Side-chain replacements in a minibinder against a MarR family regulator

An exposed leucine, set in a helical stretch rich in arginines, marked the binding site on the target, a DNA-binding MarR family transcriptional regulator from Catenuloplanes. All structures and binding effects described here were predicted by computation, and none was measured.

Target sequence: MTEKTGEPASDAQILGRVASALRRADLAMLAVKERPLRKLGTSGSLYAVLVNLHVKPGQTAAELARVVGVTPQAIQPLVSKLVERGWVERRSHARHAGIQELHLTDEGLRETGRADRVMAHLDDHLRTSLGPADYDRLADLLGRVVDHLADWSPPADA

Starting binder sequence: SELTPEEKVDAQLEFIREYAKENGRDDETDEDFELIRRILEAVADADDDDQREIIAEILRRLL

Here is the predicted structure of the unmutated complex.
Amino acid sequence: MTEKTGEPASDAQILGRVASALRRADLAMLAVKERPLRKLGTSGSLYAVLVNLHVKPGQTAAELARVVGVTPQAIQPLVSKLVERGWVERRSHARHAGIQELHLTDEGLRETGRADRVMAHLDDHLRTSLGPADYDRLADLLGRVVDHLADWSPPADA
Amino acid sequence: SELTPEEKVDAQLEFIREYAKENGRDDETDEDFELIRRILEAVADADDDDQREIIAEILRRLL
């Protein structure tokens, strides 16, 4: 919060905020990962779906949208593309016939592994460049940011 | 049209800049748009569906 009520913060103050640094880092990650992932027939968005189904098989499209961070409308074409490729399959839910669970196929698991090697290489670059201690501290601080945001409320309202 | 790859990236970047402005996003910096240009350049040789997908991804991060 600036000391001048009613005026926006200076450019230097805004650029120095954690939120600005996070946006820049996210954009920079997108800038370097898309070409190599696309050469493998995937993308950052498709990879996110694939890796989440590897970690927790049987999710619904709605659950995936929440964990991937896209709208329910945006998740559907991603899932459909992966199903069309034979990398993901839909299975009926055991208790609720109207619910479809999503699973990686054997081919999907292999393709997720190929894409994950690209992402692991990028992660190794970050770890090497920052050094292991700074890398681990950054990961810890980012997790703590997530935890502390759960307690934030906007300024008192009417 | 017969835009060069560079001209297409320029048009895409301008579209993104105007879209963000129209949706009340005035806090993006020149540095942010430099990174967005690099993203668009990374997919400039991809087909139109792939380019549209990355533009949507960029917009989700801005909005």

That leucine, target L27, formed a nonpolar patch with A28, L30 and A31, which the binder covered with L35, I36 and I39 of its second helix. Around the patch, acidic binder residues paired with target R23, R24, R35, R38 and K81. Each variant was made from and compared with the reference, meaning the best design so far, initially the starting binder. Replacements always refer to binder positions.

1. E57A removed a glutamate in helix 3 that hydrogen-bonded to target S45. The replacement was predicted to be neutral, and the reference was unchanged. Alanine made no lasting contact, suggesting that the hydrogen bond contributed little in the starting design.

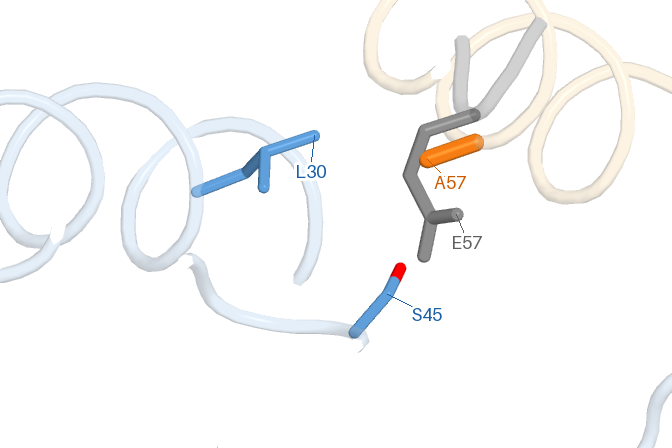
E57A beside target L30 and S45, with the old side chain in gray, the new one in orange and target residues in blue. Each close-up shows one of several predicted models, with close polar atoms joined by dashes; the text counts only contacts that most of the models share.

2. I39F+D45E altered a helix 2 isoleucine resting on target L27, L30 and A31, and a loop aspartate salt-bridged to target R35. Predicted affinity fell sharply. The variant could not be placed reliably on the target. A phenyl ring may have been too large for the patch, but its effect could not be separated from that of the longer acid.

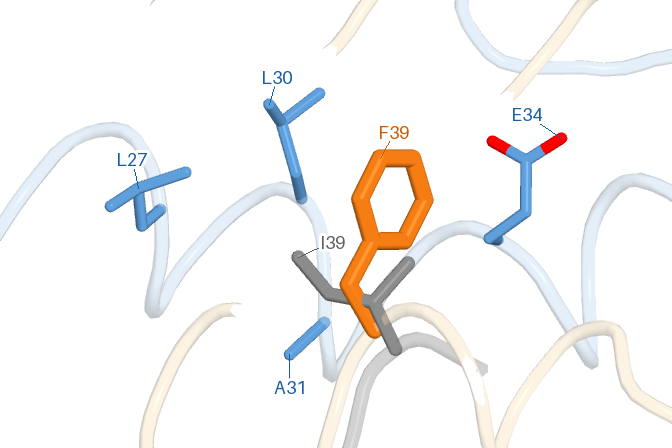
I39F with target L27, L30, A31 and E34.

3. A42H placed an imidazole ring late in helix 2, where the alanine backbone hydrogen-bonded to target R35. The variant scored below the reference. Histidine bonded to the backbone of target A31 instead, while binder I39 lost target L27 and binder E31 stopped packing against target R24. The larger side chain probably shifted the helix.

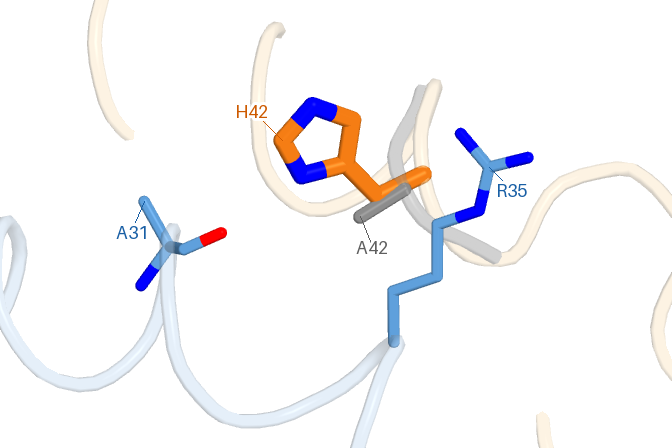
A42H near target A31 and R35.

4. D50M replaced a helix 3 aspartate that lay against target R38 and formed a salt bridge with it. This was predicted to be deleterious, and no dependable binding geometry emerged. Methionine cannot pair with a positive charge, a plausible reason for the loss.

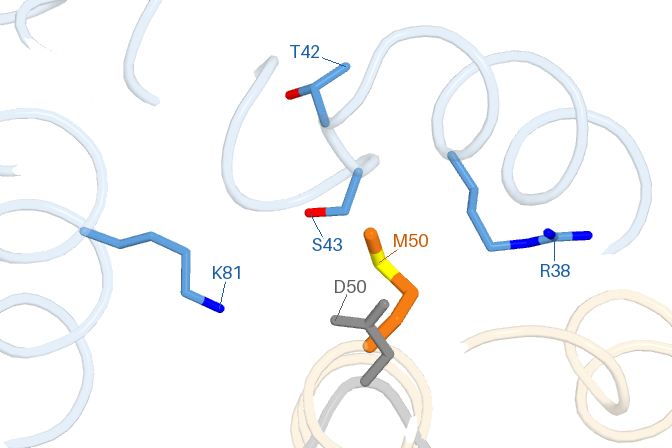
D50M with target R38, T42, S43 and K81.

5. A42W+E57Q changed the alanine whose backbone bonded to target R35 and the glutamate bonded to target S45. Predicted affinity fell, and the binder's placement became uncertain. Since position 57 had tolerated alanine and position 42 had fared poorly with histidine, the bulky tryptophan was the likelier cause, although it was not tested alone.

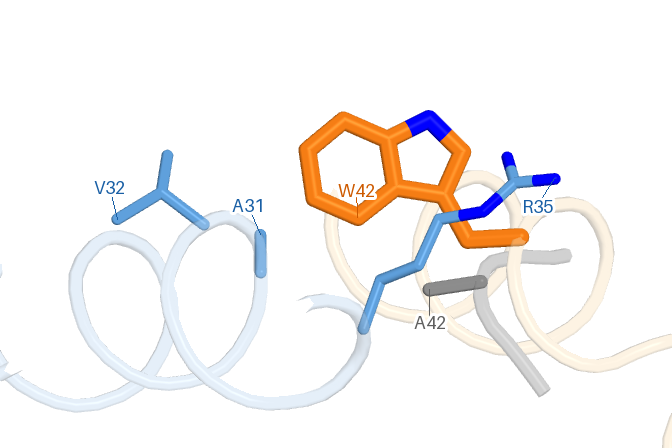
A42W beside target A31, V32 and R35.

6. L35R introduced a charge where a helix 2 leucine contacted target R24, L27 and A28. It was predicted to be damaging. The model gave no trustworthy arrangement of the complex, but arginine would be expected to suit the nonpolar patch poorly and to repel target R24.

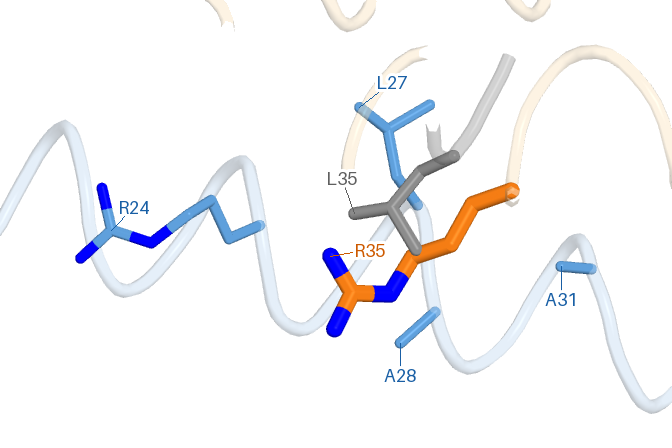
L35R with target R24, L27, A28 and A31.

7. T29E+I54T replaced a loop threonine touching target L15 and a helix 3 isoleucine lying against target L30 and E34. The pair scored far below the reference, with no well-defined docking. Both replacements increased polarity next to a target leucine, and either might have weakened the packing.

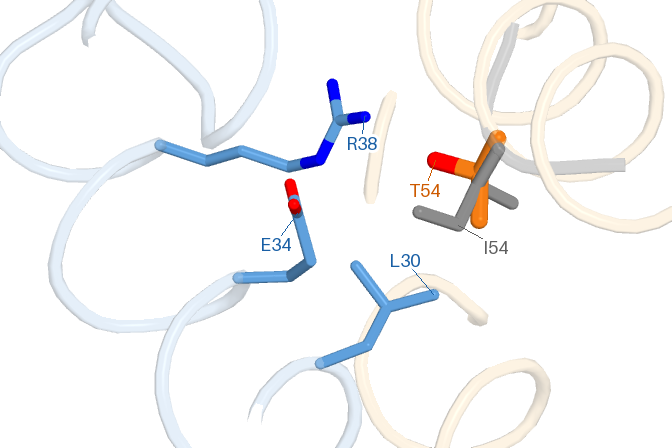
I54T, with the variant laid onto the earlier design's pose, near target L30, E34 and R38.

8. E28V changed a loop glutamate that only grazed target R23. Predicted affinity rose, and the variant became the reference. Valine touched that arginine just as lightly, so the contacts did not explain the gain. An effect on the shape of the loop before helix 2 was one possibility.

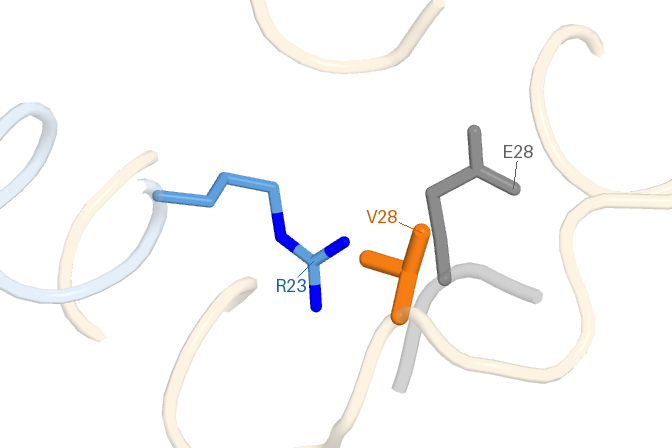
E28V and target R23.

9. D50V removed an aspartate that, in the new reference, formed salt bridges with target R38 and K81. The replacement was predicted to be deleterious. Valine hardly reached target R38, which now lay against binder A46 instead of V43. Together with the methionine result, this suggested that nonpolar side chains could not substitute for the charge at position 50.

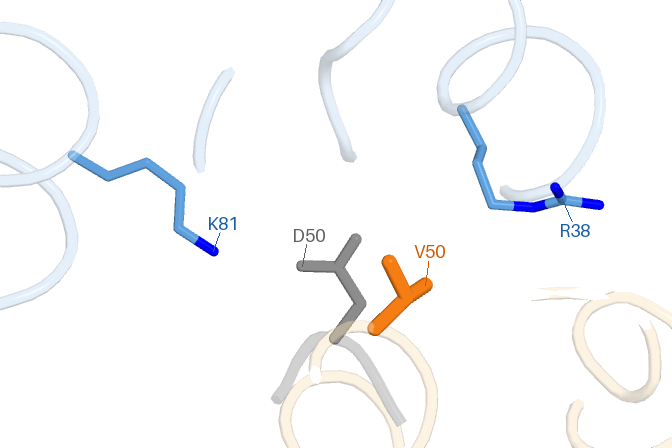
D50V beside target R38 and K81.

10. A42S+A46F replaced one alanine resting against target R35 and another, in the loop after helix 2, with no persistent contact. The combination was predicted to be advantageous and was carried forward. S42 made a backbone hydrogen bond to target R35, and F46 packed against target R35 and R38. Target R38 also gained a salt bridge from binder E53 and contact with I54 but lost V43, while binder D50 released target K81. Aromatic rings pack well against arginines, which may explain the gain, although neither replacement was isolated.

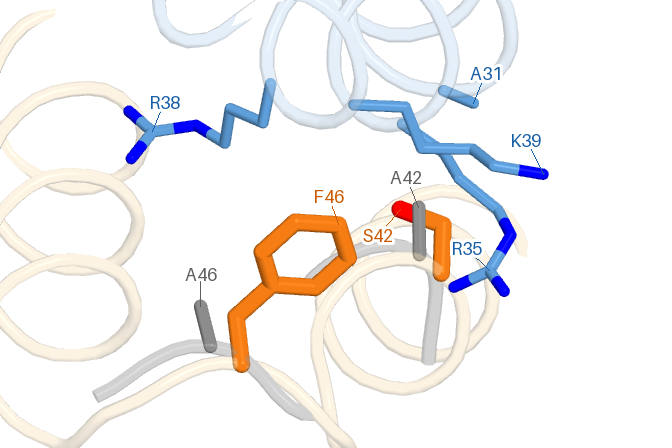
A42S+A46F with target A31, R35, R38 and K39.

11. E31W put an indole ring early in helix 2, where glutamate now made only marginal contact with target R24. The variant scored below the reference. Tryptophan did pack against that arginine, but binder I39 lost its contact with target L27. The added contact at the edge may have come at the expense of the central fit.

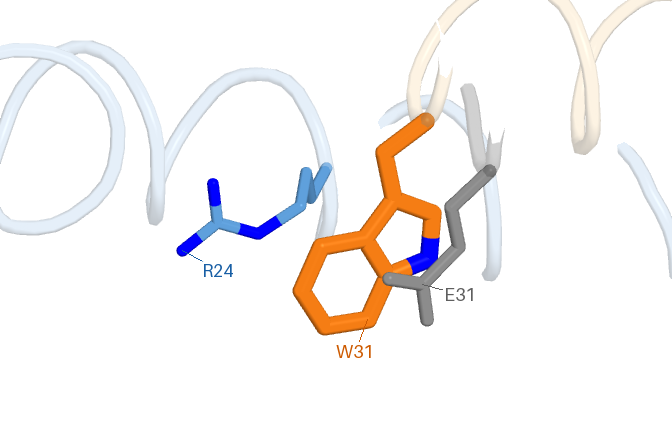
E31W next to target R24.

12. D45N+E53N neutralized two binder acids, D45 paired with target R35 and E53 with target R38 and K81. Predicted affinity fell steeply. N45 held no stable contact, N53 only brushed target K81, and binder I54 separated from target R38. Amides can hydrogen-bond but carry no charge, so the lost salt bridges were the probable cause, with each position's share unresolved.

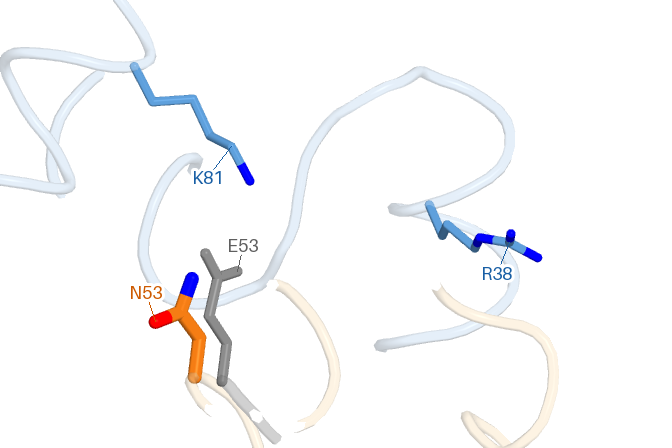
E53N with target R38 and K81.

13. F46V+R61L replaced the ring lying on target R35 and R38, along with a helix 3 arginine. That arginine contacted target D26, L27 and L30, formed a salt bridge with the aspartate, and sat near the like charge of target K33. The pair was predicted to be damaging. V46 lost steady contact, while L61 still touched target D26 and L30 without the salt bridge. Binder S42 gained a bond to the backbone of target A31, and binder E57 traded its bond to target S45 for packing on target L30. These losses apparently outweighed any relief of repulsion.

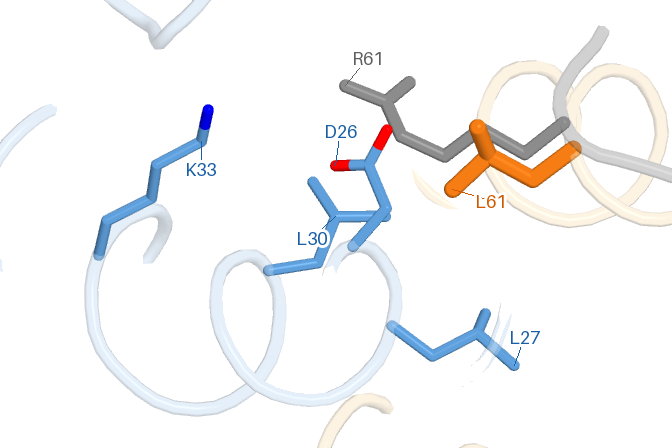
R61L near target D26, L27, L30 and K33.

14. E53W exchanged the helix 3 glutamate bridging target R38 and K81 for a large aromatic residue. It scored far below the reference. Tryptophan settled against target S45 and L78, and binder I54 again lost target R38. The new packing seemed a poor substitute for an acid between two basic side chains.

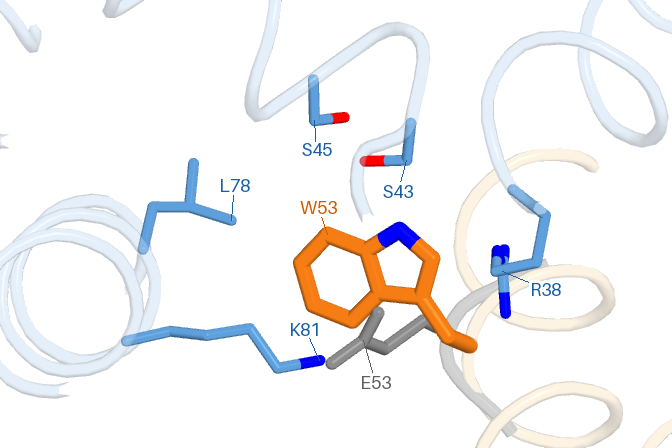
E53W with target R38, S43, S45, L78 and K81.

15. D32E lengthened a helix 2 acid that paired with target R23 and touched target L27. The replacement was predicted to be beneficial and gave the next reference. Glutamate kept both interactions and also reached target R24, while binder L62 came to lie against target R23. The extra methylene probably improved packing without sacrificing the charge.

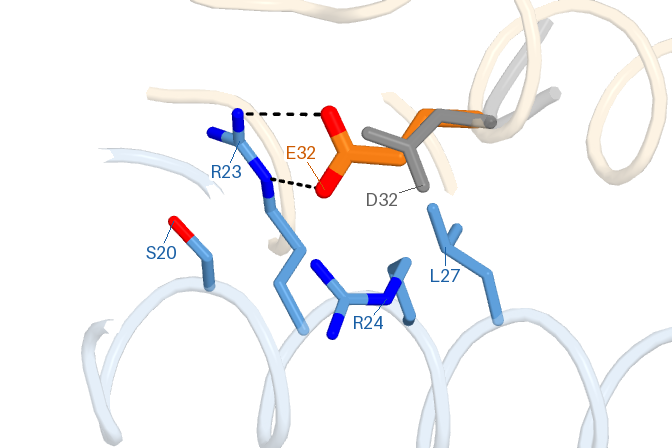
D32E beside target S20, R23, R24 and L27.

16. E57A was made again, now in the current reference, where the glutamate still hydrogen-bonded to target S45. This time it was predicted to be strongly deleterious. Alanine had no steady partner, binder F46 lost target K39 and binder I54 lost target R38, although binder R61 gained target L27. The contrast with variant 1 suggested that E57 helped to support packing that had formed since the starting design.

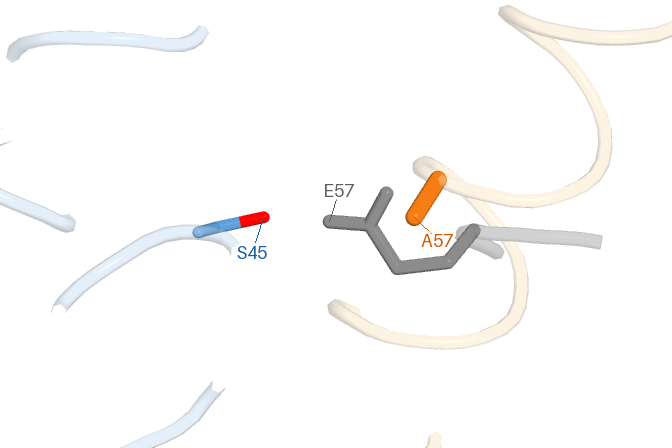
E57A and target S45.

17. D26T changed a binder loop aspartate that had no regular contact with the target. It was predicted to be tolerated but brought no clear gain and was not kept. Threonine likewise made no steady contact, which may explain the indifference. Elsewhere, binder R61 picked up target L27 and binder E31 lost target R24.

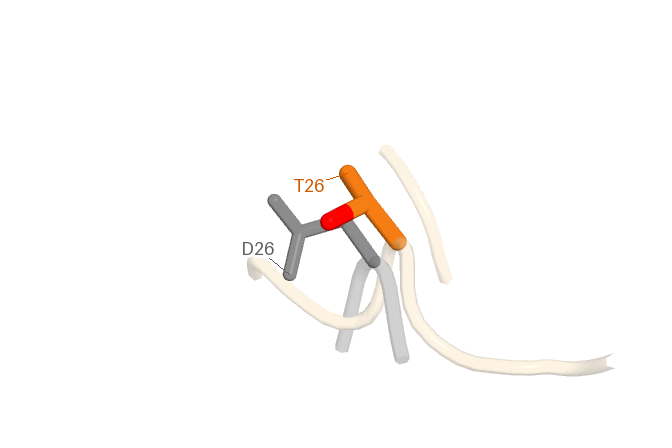
D26T, with no target residue close enough to be drawn.

18. F46D put an acid in place of the ring that now covered target R35, R38 and K39. Predicted affinity fell by a large margin. D46 formed a salt bridge with target R38, but binder D45 lost its bridge to target R35, and binder I54 and E31 stopped packing on target R38 and R24, respectively. New contacts from the binder E41 backbone to target R35 and from I54 to target L30 did not compensate. Despite its basic surroundings, this position appeared to need broad packing more than another charge.

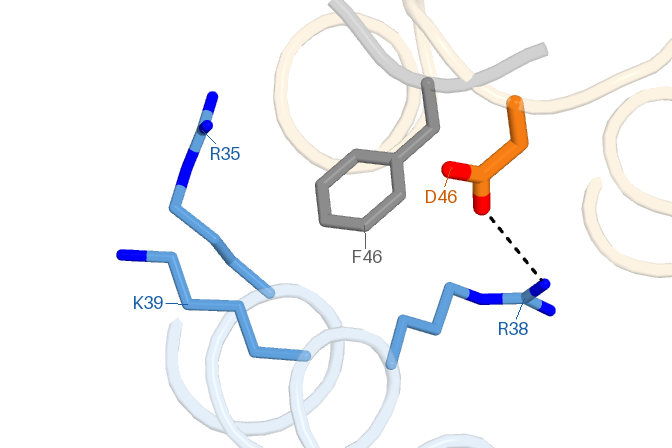
F46D with target R35, R38 and K39.

19. Q12N+I54T altered a helix 1 glutamine without steady target contact and the isoleucine lying against target E34 and R38. The variant was predicted to be neutral, and the reference was retained. N12 made no lasting contact, whereas T54 hydrogen-bonded to both target residues and still packed on E34. Binder D50 gained packing on target R38, binder E57 bonded to target S43 but approached the like-charged target E34, and binder I39 lost target L27. Gains and losses may have balanced. The result cast suspicion on T29E in variant 7, although the reference had changed in between.

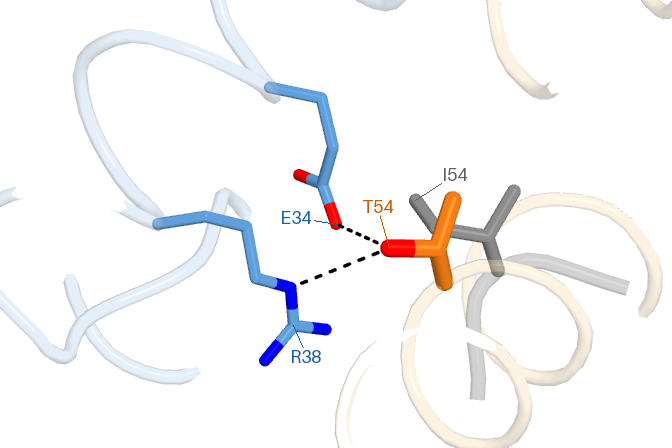
I54T beside target E34 and R38.

The best design overall was variant 15, which carried E28V+D32E+A42S+A46F. It scored far above the starting binder, and its interface was predicted with confidence.

Final binder sequence: SELTPEEKVDAQLEFIREYAKENGRDDVTDEEFELIRRILESVADFDDDDQREIIAEILRRLL

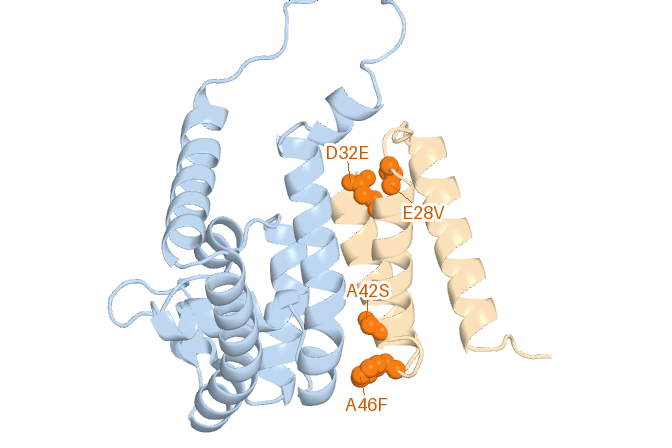
The final complex, with the target in pale blue, the binder in pale orange and side chains that differ from the start as orange spheres.

Against this target, the predictions favored a nonpolar center bordered by acids. Binder L35, I36 and I39 covered the patch around target L27. At one end, binder D27 and E32 paired with target R23, and glutamate was preferred to aspartate at position 32. At the other, binder D45, D50 and E53 engaged target R35, R38 and K81. An aromatic ring at binder position 46, accompanied by a small residue at 42, was favored against the long basic side chains of target R35, R38 and K39. Binder R61 paired with target D26, and binder E57, bonded to target S45, mattered in the improved design although it had been dispensable at the start. Valine was preferred to glutamate at binder position 28 for reasons the contacts did not reveal.

The predictions disfavored nonpolar replacements for the acids at binder positions 50 and 53, a positive charge at 35, an acid at 46, and bulky rings at 31 and 42. Phenylalanine at 39, glutamate at 29 and loss of charge at 45 or 61 were also suspect, though each was seen only alongside another replacement. In general, new contacts were favored when they preserved the central packing and kept the target's basic residues paired with acids.